# Tuning a nanobody against a bacterial DUF433 protein

The target was a bacterial DUF433 domain-containing protein, or possibly one domain of it: MVTTGSGSELIVRKPRVQGGEPVIRGTRVPVRSIVIATQEYDGDLARVAHAFTIDEAAVRAALAYYERHTADIDRSIWEHEQAALS

The starting binder was a nanobody (VHH): QVQLVESGGGLVQAGDSLRLSCAASGRTDSDYLPGWFRQALGKEREFVAVIYRSSGLTYYTDSVKGRFTISRDNAKNTVYLQMNSLKPEDTAVYYCARSKSILFLRLRRNEGKVYWGQGTQVTVSS

Predicted structure:
């Protein structure tokens, strides 16, 4: 009965939020941004959480999502990096 | 400490193929993204190819798509660049890179999160 994107999931996709990218529920913060920041802060998840004003649990949920959808997130990272350089 | 050694460069004619190798020695971190850059005389170092270790996705600069293929052999800690249908404009020093940063297109020569090889010359005559 409960479907993907229900009120219990921390990572959701909505058509009008970030082009449908997976985001932290209740925010516009994409999983992509969490993955990038985690690398920039050398795995300091508390610092990542503070930077985006989210709970560390949300950071961990985004990273777990990345482990399950690695190709999707890598593609999104590449596409945004390309767009920023052109 | 990680050291990267490129090999396989040389002088060839237009239309020829070359295969570049980049062997890593010392301690290798599986989180590093492998890739290739090149620098033609009088130009800035430019991105050529990258392979994302986690997904296996590969990306190329537009001028080499369909002609160049990046691959890796994890058992040998070696990354390859197969270069087919070479053109004079491919003439450059080719550098392999291993980057901890997932933002591979933003790498610079002196960035502290990247290891660079010494470079191997590829010269393609018409």
């Amino acid at each position: 009965m409960v479907t993907t994107g229900s009120g219990s999931e921390l990572i959701v996709r909505k058509p009008r939020v970030q082009g449908g990218e997976p985001v932290i529920r209740g925010t516009r913060v994409p999983v992509r941004s969490i993955v990038i920041a985690t690398q920039e802060y050398d795995g300091d998840l508390a610092r990542v959480a503070h930077a985006f004003t989210i709970d560390e649990a949300a950071v961990r949920a985004a990273l777990a999502y990345y482990e399950r959808h690695t190709a999707d997130i890598d593609r999104s990272i590449w596409e945004h990096e390309q767009a920023a350089l052109s | 400490q990680v050291q990267l050694v490129e090999s396989g460069g040389g002088l060839v004619q237009a239309g020829d193929s070359l295969r570049l190798s980049c062997a890593a020695s010392g301690r290798t971190d599986s989180d590093y993204l492998p890739g290739w850059f090149r620098q033609a005389l009088g130009k800035e170092r430019e991105f050529v190819a990258v392979i994302y270790r986690s997904s296996g996705l590969t990306y190329y600069t537009d001028s080499v798509k369909g002609r160049f293929t990046i691959s890796r052999d994890n058992a040998k800690n070696t990354v390859y660049l197969q270069m087919n249908s070479l053109k004079p404009e491919d003439t450059a020093v080719y550098y392999c890179a291993r980057s901890k940063s997932i933002l591979f297109l933003r790498l610079r020569r002196n960035e502290g999160k990247v290891y660079w090889g010494q470079g191997t010359q590829v010269t393609v005559s018409s």

The site was largely helical. The nanobody's CDR2 lay against target residues T70, A71, D74, R75 and W78, with framework residue F47 also touching W78. CDR3 reached the target's I36, Q39, E40, I77, W78, E81, Q82 and L85. Numbering runs sequentially along each chain, without an antibody scheme.

All structures and binding outcomes here are computed predictions, not measurements. Each candidate was made from the best design so far and compared with it, and substitutions were carried forward only where stated.

## 1. Y59M

In CDR2, Y59 rested against the target's W78. With methionine there, predicted binding was about the same, and tyrosine stayed. M59 still touched W78, suggesting that a long, flexible nonpolar side chain can stand in for the ring.

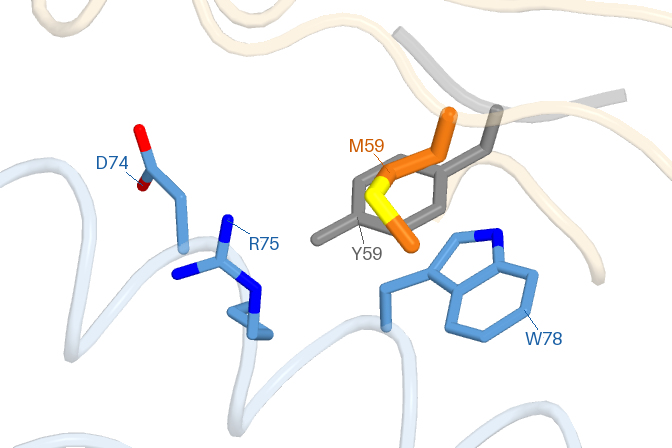
Y59M near target D74, R75 and W78, with the old side chain gray, the new one orange and target residues blue. Dashes in these pictures mark polar contacts in a single prediction; only those that persist from model to model count as bonds in the text.

## 2. I102N

I102, in CDR3, lay against the target's Q39 and I77 and hydrogen-bonded to Q39 through its backbone. The asparagine candidate was predicted to bind better and became the best design so far. N102 kept those contacts and added hydrogen bonds to Q39, Y66 and D74. Its amide probably satisfied polar groups that isoleucine could not.

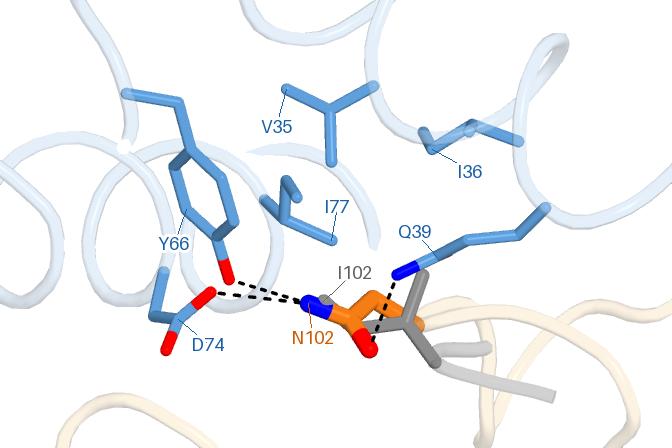
I102N among target Q39, Y66, D74 and I77.

## 3. S101G

Next door, S101 touched the target's Q39 and E40, with a hydrogen bond to E40. Glycine was expected to reduce affinity. G101 only grazed Q39, and the binder's K100 also stopped packing against E40. Losing the hydroxyl likely removed a useful anchor, and glycine may have loosened the loop.

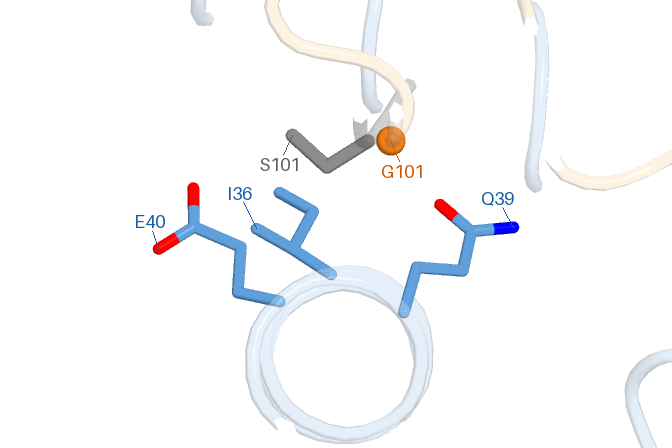
S101G beside target I36, Q39 and E40.

## 4. R106T

R106, in CDR3, touched the target's A84 and made a backbone hydrogen bond to E81. Threonine was predicted to bind worse. T106 touched L85 instead and lacked the E81 bond, while the binder's N102 lost its bonds to Y66 and D74. The short, branched residue may have shifted the loop.

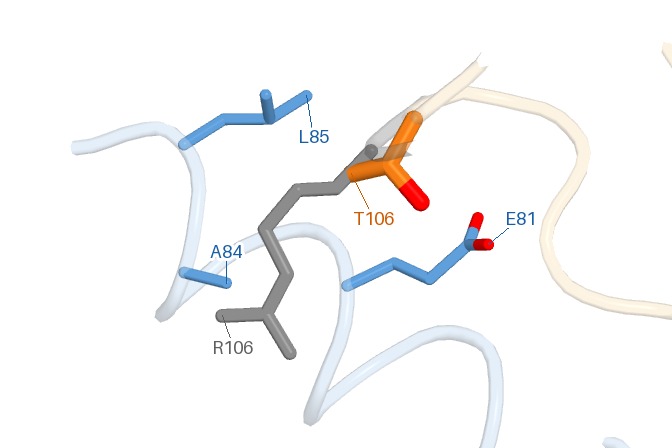
R106T near target E81, A84 and L85.

## 5. Y59F and R109H

Y59 lay on the target's W78, while CDR3's R109 had no lasting target contact. Together, these substitutions were expected to reduce affinity. F59 touched R75 and W78, and H109 made no steady contact, but the binder's Y52 came away from W78 and CDR3 lost some packing against Q39 and E40. Neither substitution can be singled out.

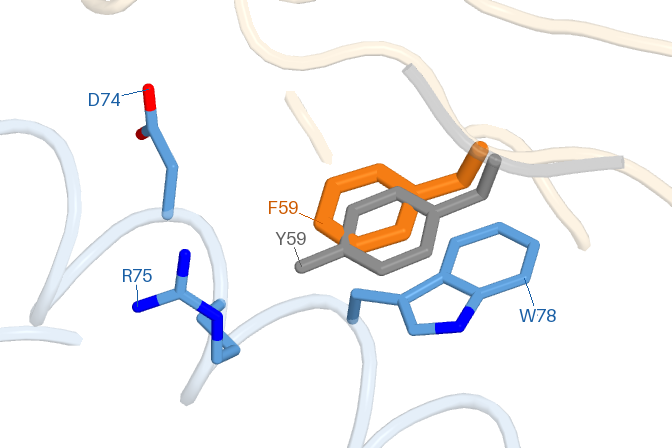
Y59F beside target D74, R75 and W78.

## 6. L105H

CDR3's L105 nestled among the target's W78, E81, Q82 and L85, with a backbone hydrogen bond to E81. Predicted binding was far worse with histidine, and the binder could no longer be placed reliably. A flat, polar ring may be a poor match for a patch flanked by tryptophan and leucine.

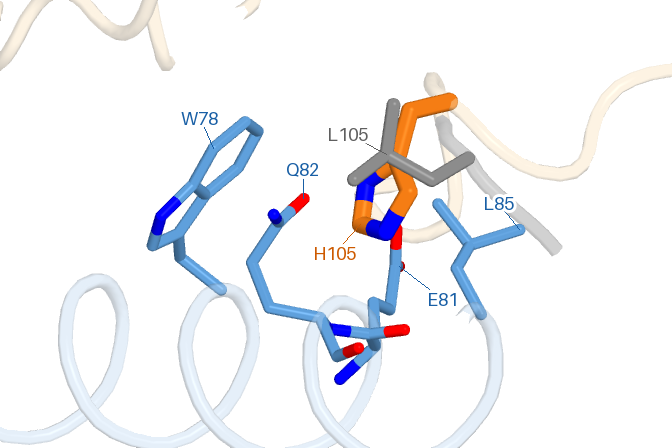
L105H with target W78, E81, Q82 and L85.

## 7. S54R

S54, in CDR2, only brushed the target's Y66, T70 and D74. The arginine candidate was predicted to bind worse. R54 lay against Y66 and T70 and formed a salt bridge with E67, but the binder's K100 and S101 lost packing in the Q39–E40 region. Accommodating the long side chain may have cost more than the bridge returned.

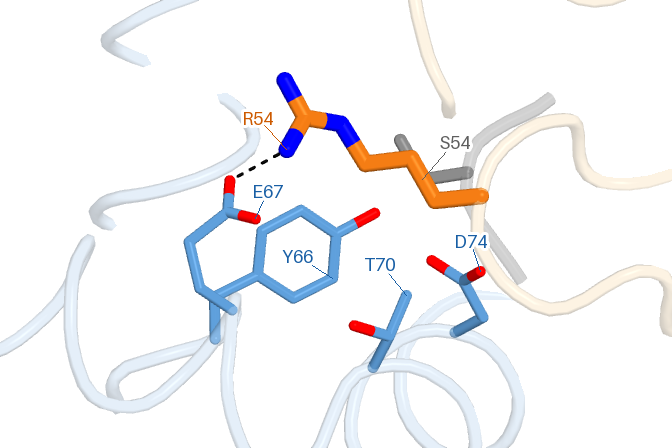
R54 and the original serine near target Y66, E67, T70 and D74.

## 8. L57Y

CDR2's L57 sat against the target's A71 and R75. Tyrosine was expected to reduce affinity sharply, and no dependable binding arrangement emerged. The large, rigid ring may not fit where leucine lay close to the helix.

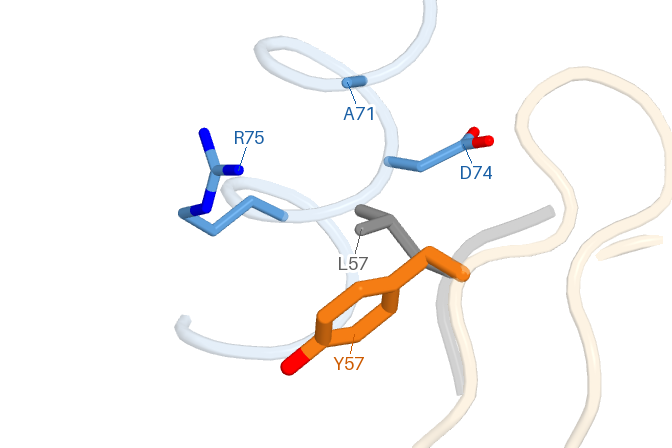
An overlay of L57Y near target A71, D74 and R75.

## 9. L103F

In CDR3, L103 touched both I36 and E81 on the target. With phenylalanine, the binder was predicted to bind much worse. F103 kept only I36, while the neighboring S101 lost its packing and N102 its bond to Y66. The extra bulk probably displaced this stretch of the loop.

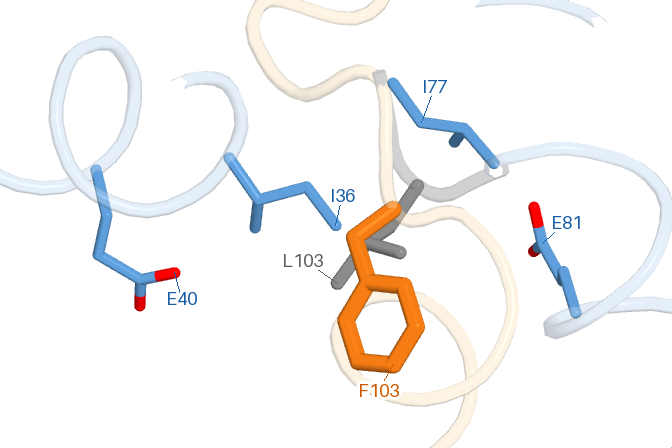
L103F among target I36, E40, I77 and E81.

## 10. Y52K and Y59M

These CDR2 tyrosines both touched the target's W78, and Y52 also met D74. The pair of substitutions was predicted to bind far worse, leaving the binder's placement uncertain. Since Y59M alone had been neutral on the starting design, suspicion falls mainly on Y52K. Lysine might complement D74, but it lacks a ring to cover W78.

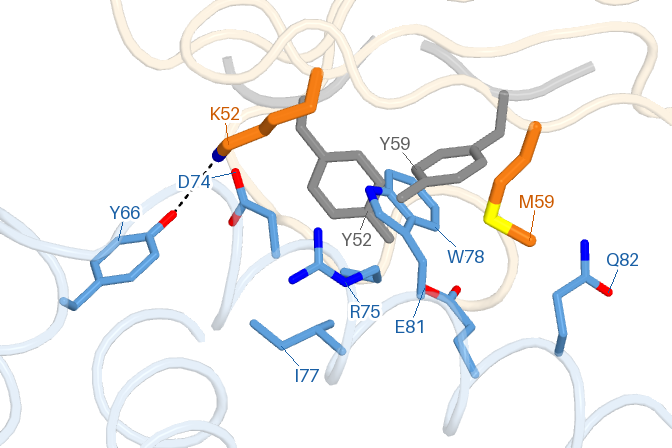
Y52K and Y59M near target D74, R75, W78 and E81.

## 11. L57N

This candidate put asparagine in place of L57, which touched the target's A71 and R75. Predicted binding worsened. N57 stayed against A71 and hydrogen-bonded to its backbone, but lost R75. Taken with the tyrosine result, this suggests a preference for a medium-sized nonpolar side chain.

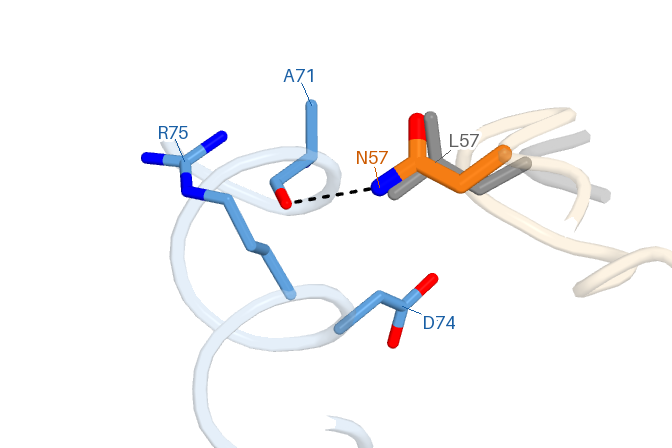
L57N beside target A71, D74 and R75.

## 12. Y52T and S54T

Y52 lay against the target's D74 and W78, while S54 skimmed Y66, T70 and D74. The double threonine candidate was expected to lose much affinity. T52 kept D74 but not W78, T54 touched T70, and the binder's S55 lost packing against D74. Uncovering W78 is a plausible cause, though the substitutions were not tested separately.

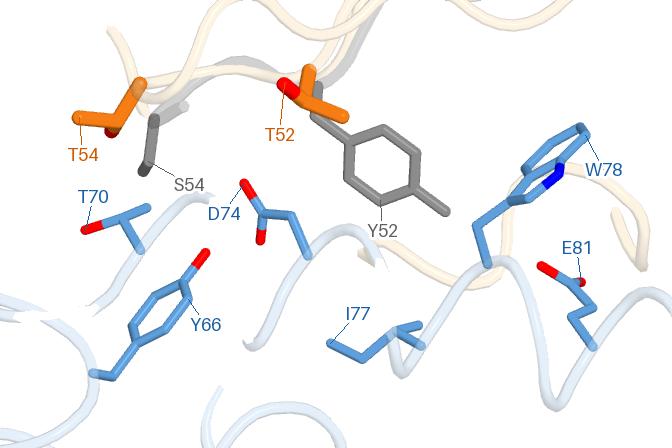
Y52T and S54T near target Y66, T70, D74 and W78.

## 13. D31H and K100E

CDR1's D31 had no steady target contact. CDR3's K100 touched the target's E40, hydrogen-bonded to its backbone and formed a salt bridge with D42. The pair was expected to enhance affinity, and both joined N102 in the best design so far.

H31 made no steady contact either, and E100 put a negative charge near D42, normally a drawback. Elsewhere, the binder's R106 gained a salt bridge with E40 and R108 met L85. CDR3 may have settled differently, but the substituted residues' own contacts do not explain the gain, and neither can take the credit alone.

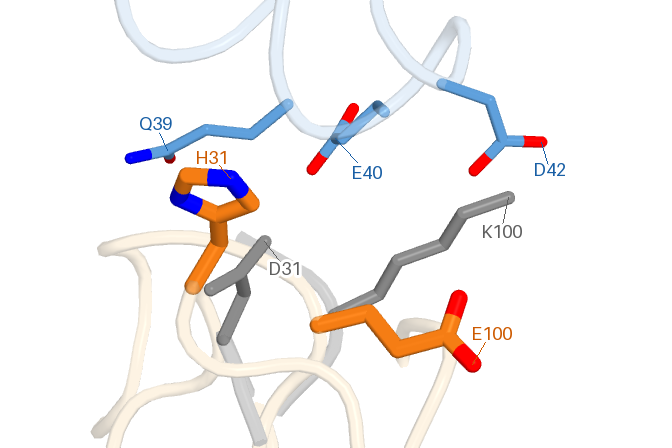
K100E and D31H, shown with target Q39, E40 and D42.

## 14. Y59V and F104V

Y59 touched the target's W78, and CDR3's F104 made a backbone hydrogen bond to E81. With valine at both positions, predicted binding was far worse and no reliable complex emerged. Removing both rings may have weakened packing or reshaped CDR3, but this candidate could not separate their effects.

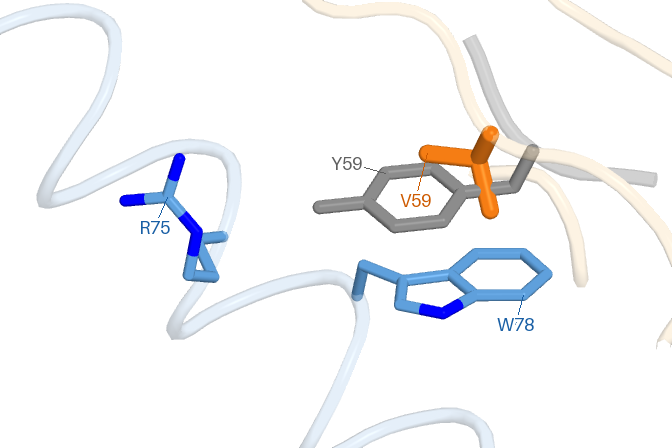
Y59V beside target R75 and W78.

## 15. S101Y

S101 lay against the target's Q39 and E40 and hydrogen-bonded to E40. Tyrosine was expected to reduce affinity greatly. Y101 touched both residues but lost the bond, and the binder's N102 lost its bond to D74. As glycine had also fared worse, the position seems to need a small side chain with a well-placed hydroxyl.

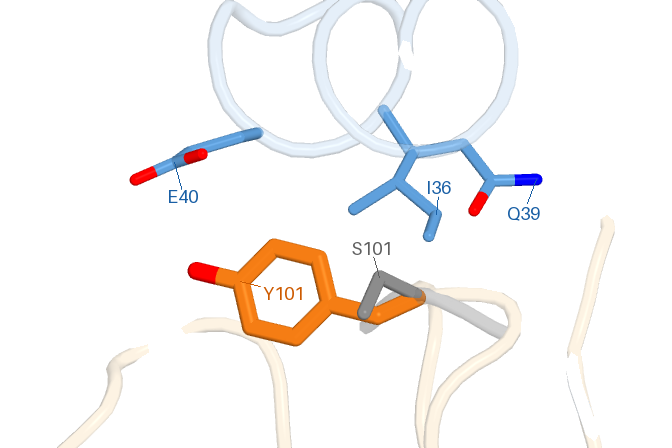
S101Y near target I36, Q39 and E40.

## 16. F104H and R106H

Both CDR3 residues made backbone hydrogen bonds to the target's E81, and R106 also paired with E40. The double histidine candidate was predicted to bind much worse, with no trustworthy placement. Histidine is shorter than arginine and mostly uncharged, so it would probably lose the salt bridge, although F104H may also have contributed.

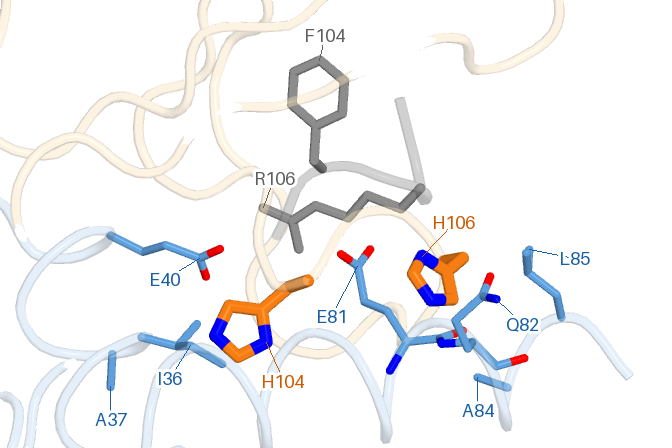
An overlay of F104H and R106H near target I36, E40, E81 and L85.

## 17. K113I

K113, late in CDR3, had formed a salt bridge with the target's E40 in the starting design but now only grazed it. Isoleucine was expected to lower affinity steeply. I113 had no steady contact, and the binder shifted on the target. So light a contact hardly explains this; lysine may have supported the loop's shape or offset the nearby acidic residues.

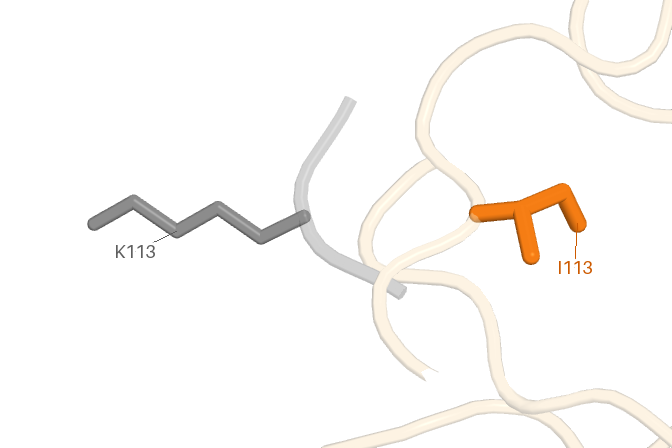
An overlay of K113I, with no target residue close enough to draw.

## 18. Y59V

Here the valine substitution at Y59, a partner of the target's W78, was made alone. It was predicted to bind worse. V59 still touched W78, but the binder's V50 lost that contact and L57 lost A71, despite gains at Q39 and Y66. Valine may be too short to fill the space as tyrosine or methionine did. The larger drop in candidate 14 suggests that F104V added harm there.

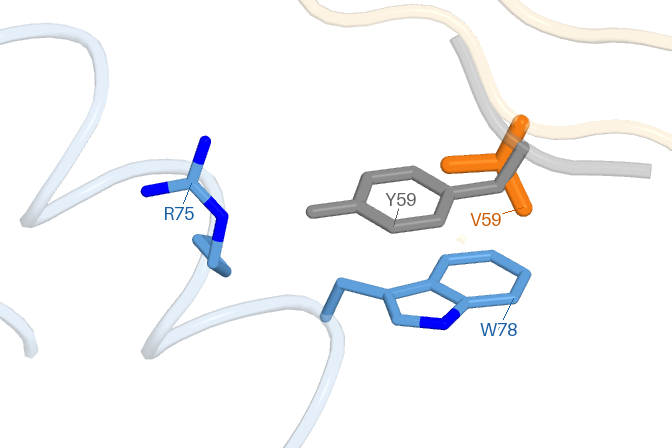
Y59V with target R75 and W78.

## 19. S54N

By this point, S54 rested against the target's T70. Asparagine was expected to enhance affinity and was kept. N54 hydrogen-bonded to Y66, and the binder gained contacts from Y32 to Q39, L57 to D74 and F104 to W78. Some others went, including L105's contact with W78 and a bond from N102 to Q39. The compact amide probably reached Y66 without arginine's bulk.

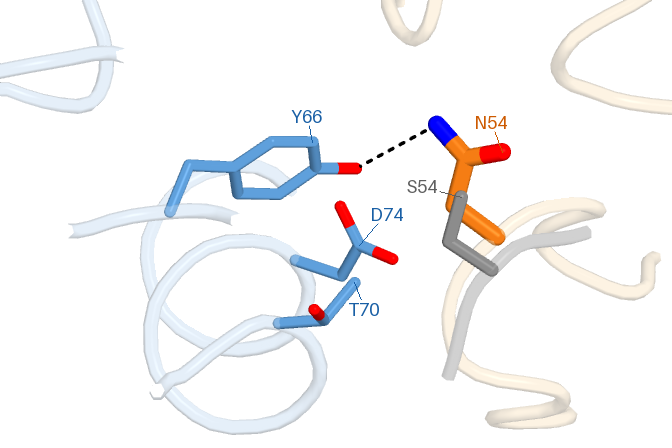
S54N near target Y66, T70 and D74.

## The final design

Candidate 19 was the best overall, carrying D31H, S54N, K100E and I102N. Its interface was modeled with confidence, and it was predicted to bind far better than the starting nanobody.

Its sequence was: QVQLVESGGGLVQAGDSLRLSCAASGRTDSHYLPGWFRQALGKEREFVAVIYRNSGLTYYTDSVKGRFTISRDNAKNTVYLQMNSLKPEDTAVYYCARSESNLFLRLRRNEGKVYWGQGTQVTVSS

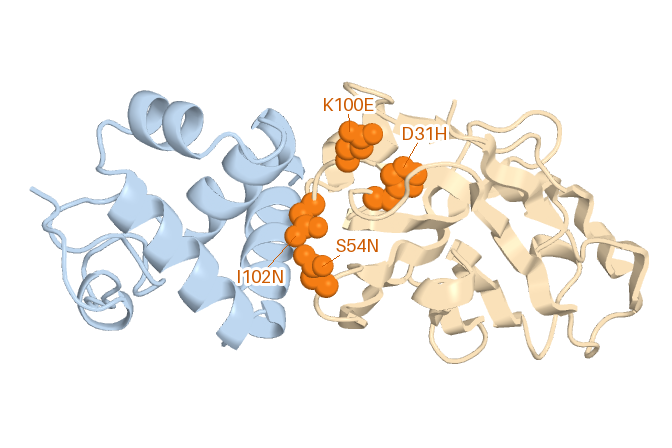
The final complex, with the target pale blue, the binder pale orange and side chains that differ from the start as orange spheres.

## What this target wants

The predictions favor a nonpolar, largely aromatic cover for the target's W78, supplied by the binder's F47, V50, Y52, Y59 and F104. Position 59 tolerated methionine but not valine, and every candidate that replaced Y52 or F104 fared far worse, though always with a second substitution. Leucine was preferred at binder positions 57, 103 and 105, against the target's R75, I36 and L85 respectively, with the backbone at 104 and 105 bonding to E81.

The target's polar residues favor compact hydrogen-bonding partners: asparagine at binder position 102 for Q39, Y66 and D74, asparagine at 54 for Y66, and serine at 101 for E40. The binder's S55 also bonded to D74 but was never varied. Long, positive side chains were favored at 106 and 113, which finally paired with the target's E40 and D42. H31 and E100 were supported only as a pair.

The predictions argue against rings at binder positions 57, 101, 103 and 105, against glycine at 101, and against removing the charge at 106 or 113. A new salt bridge or hydrogen bond, as with R54 or N57, was not enough when existing packing was lost.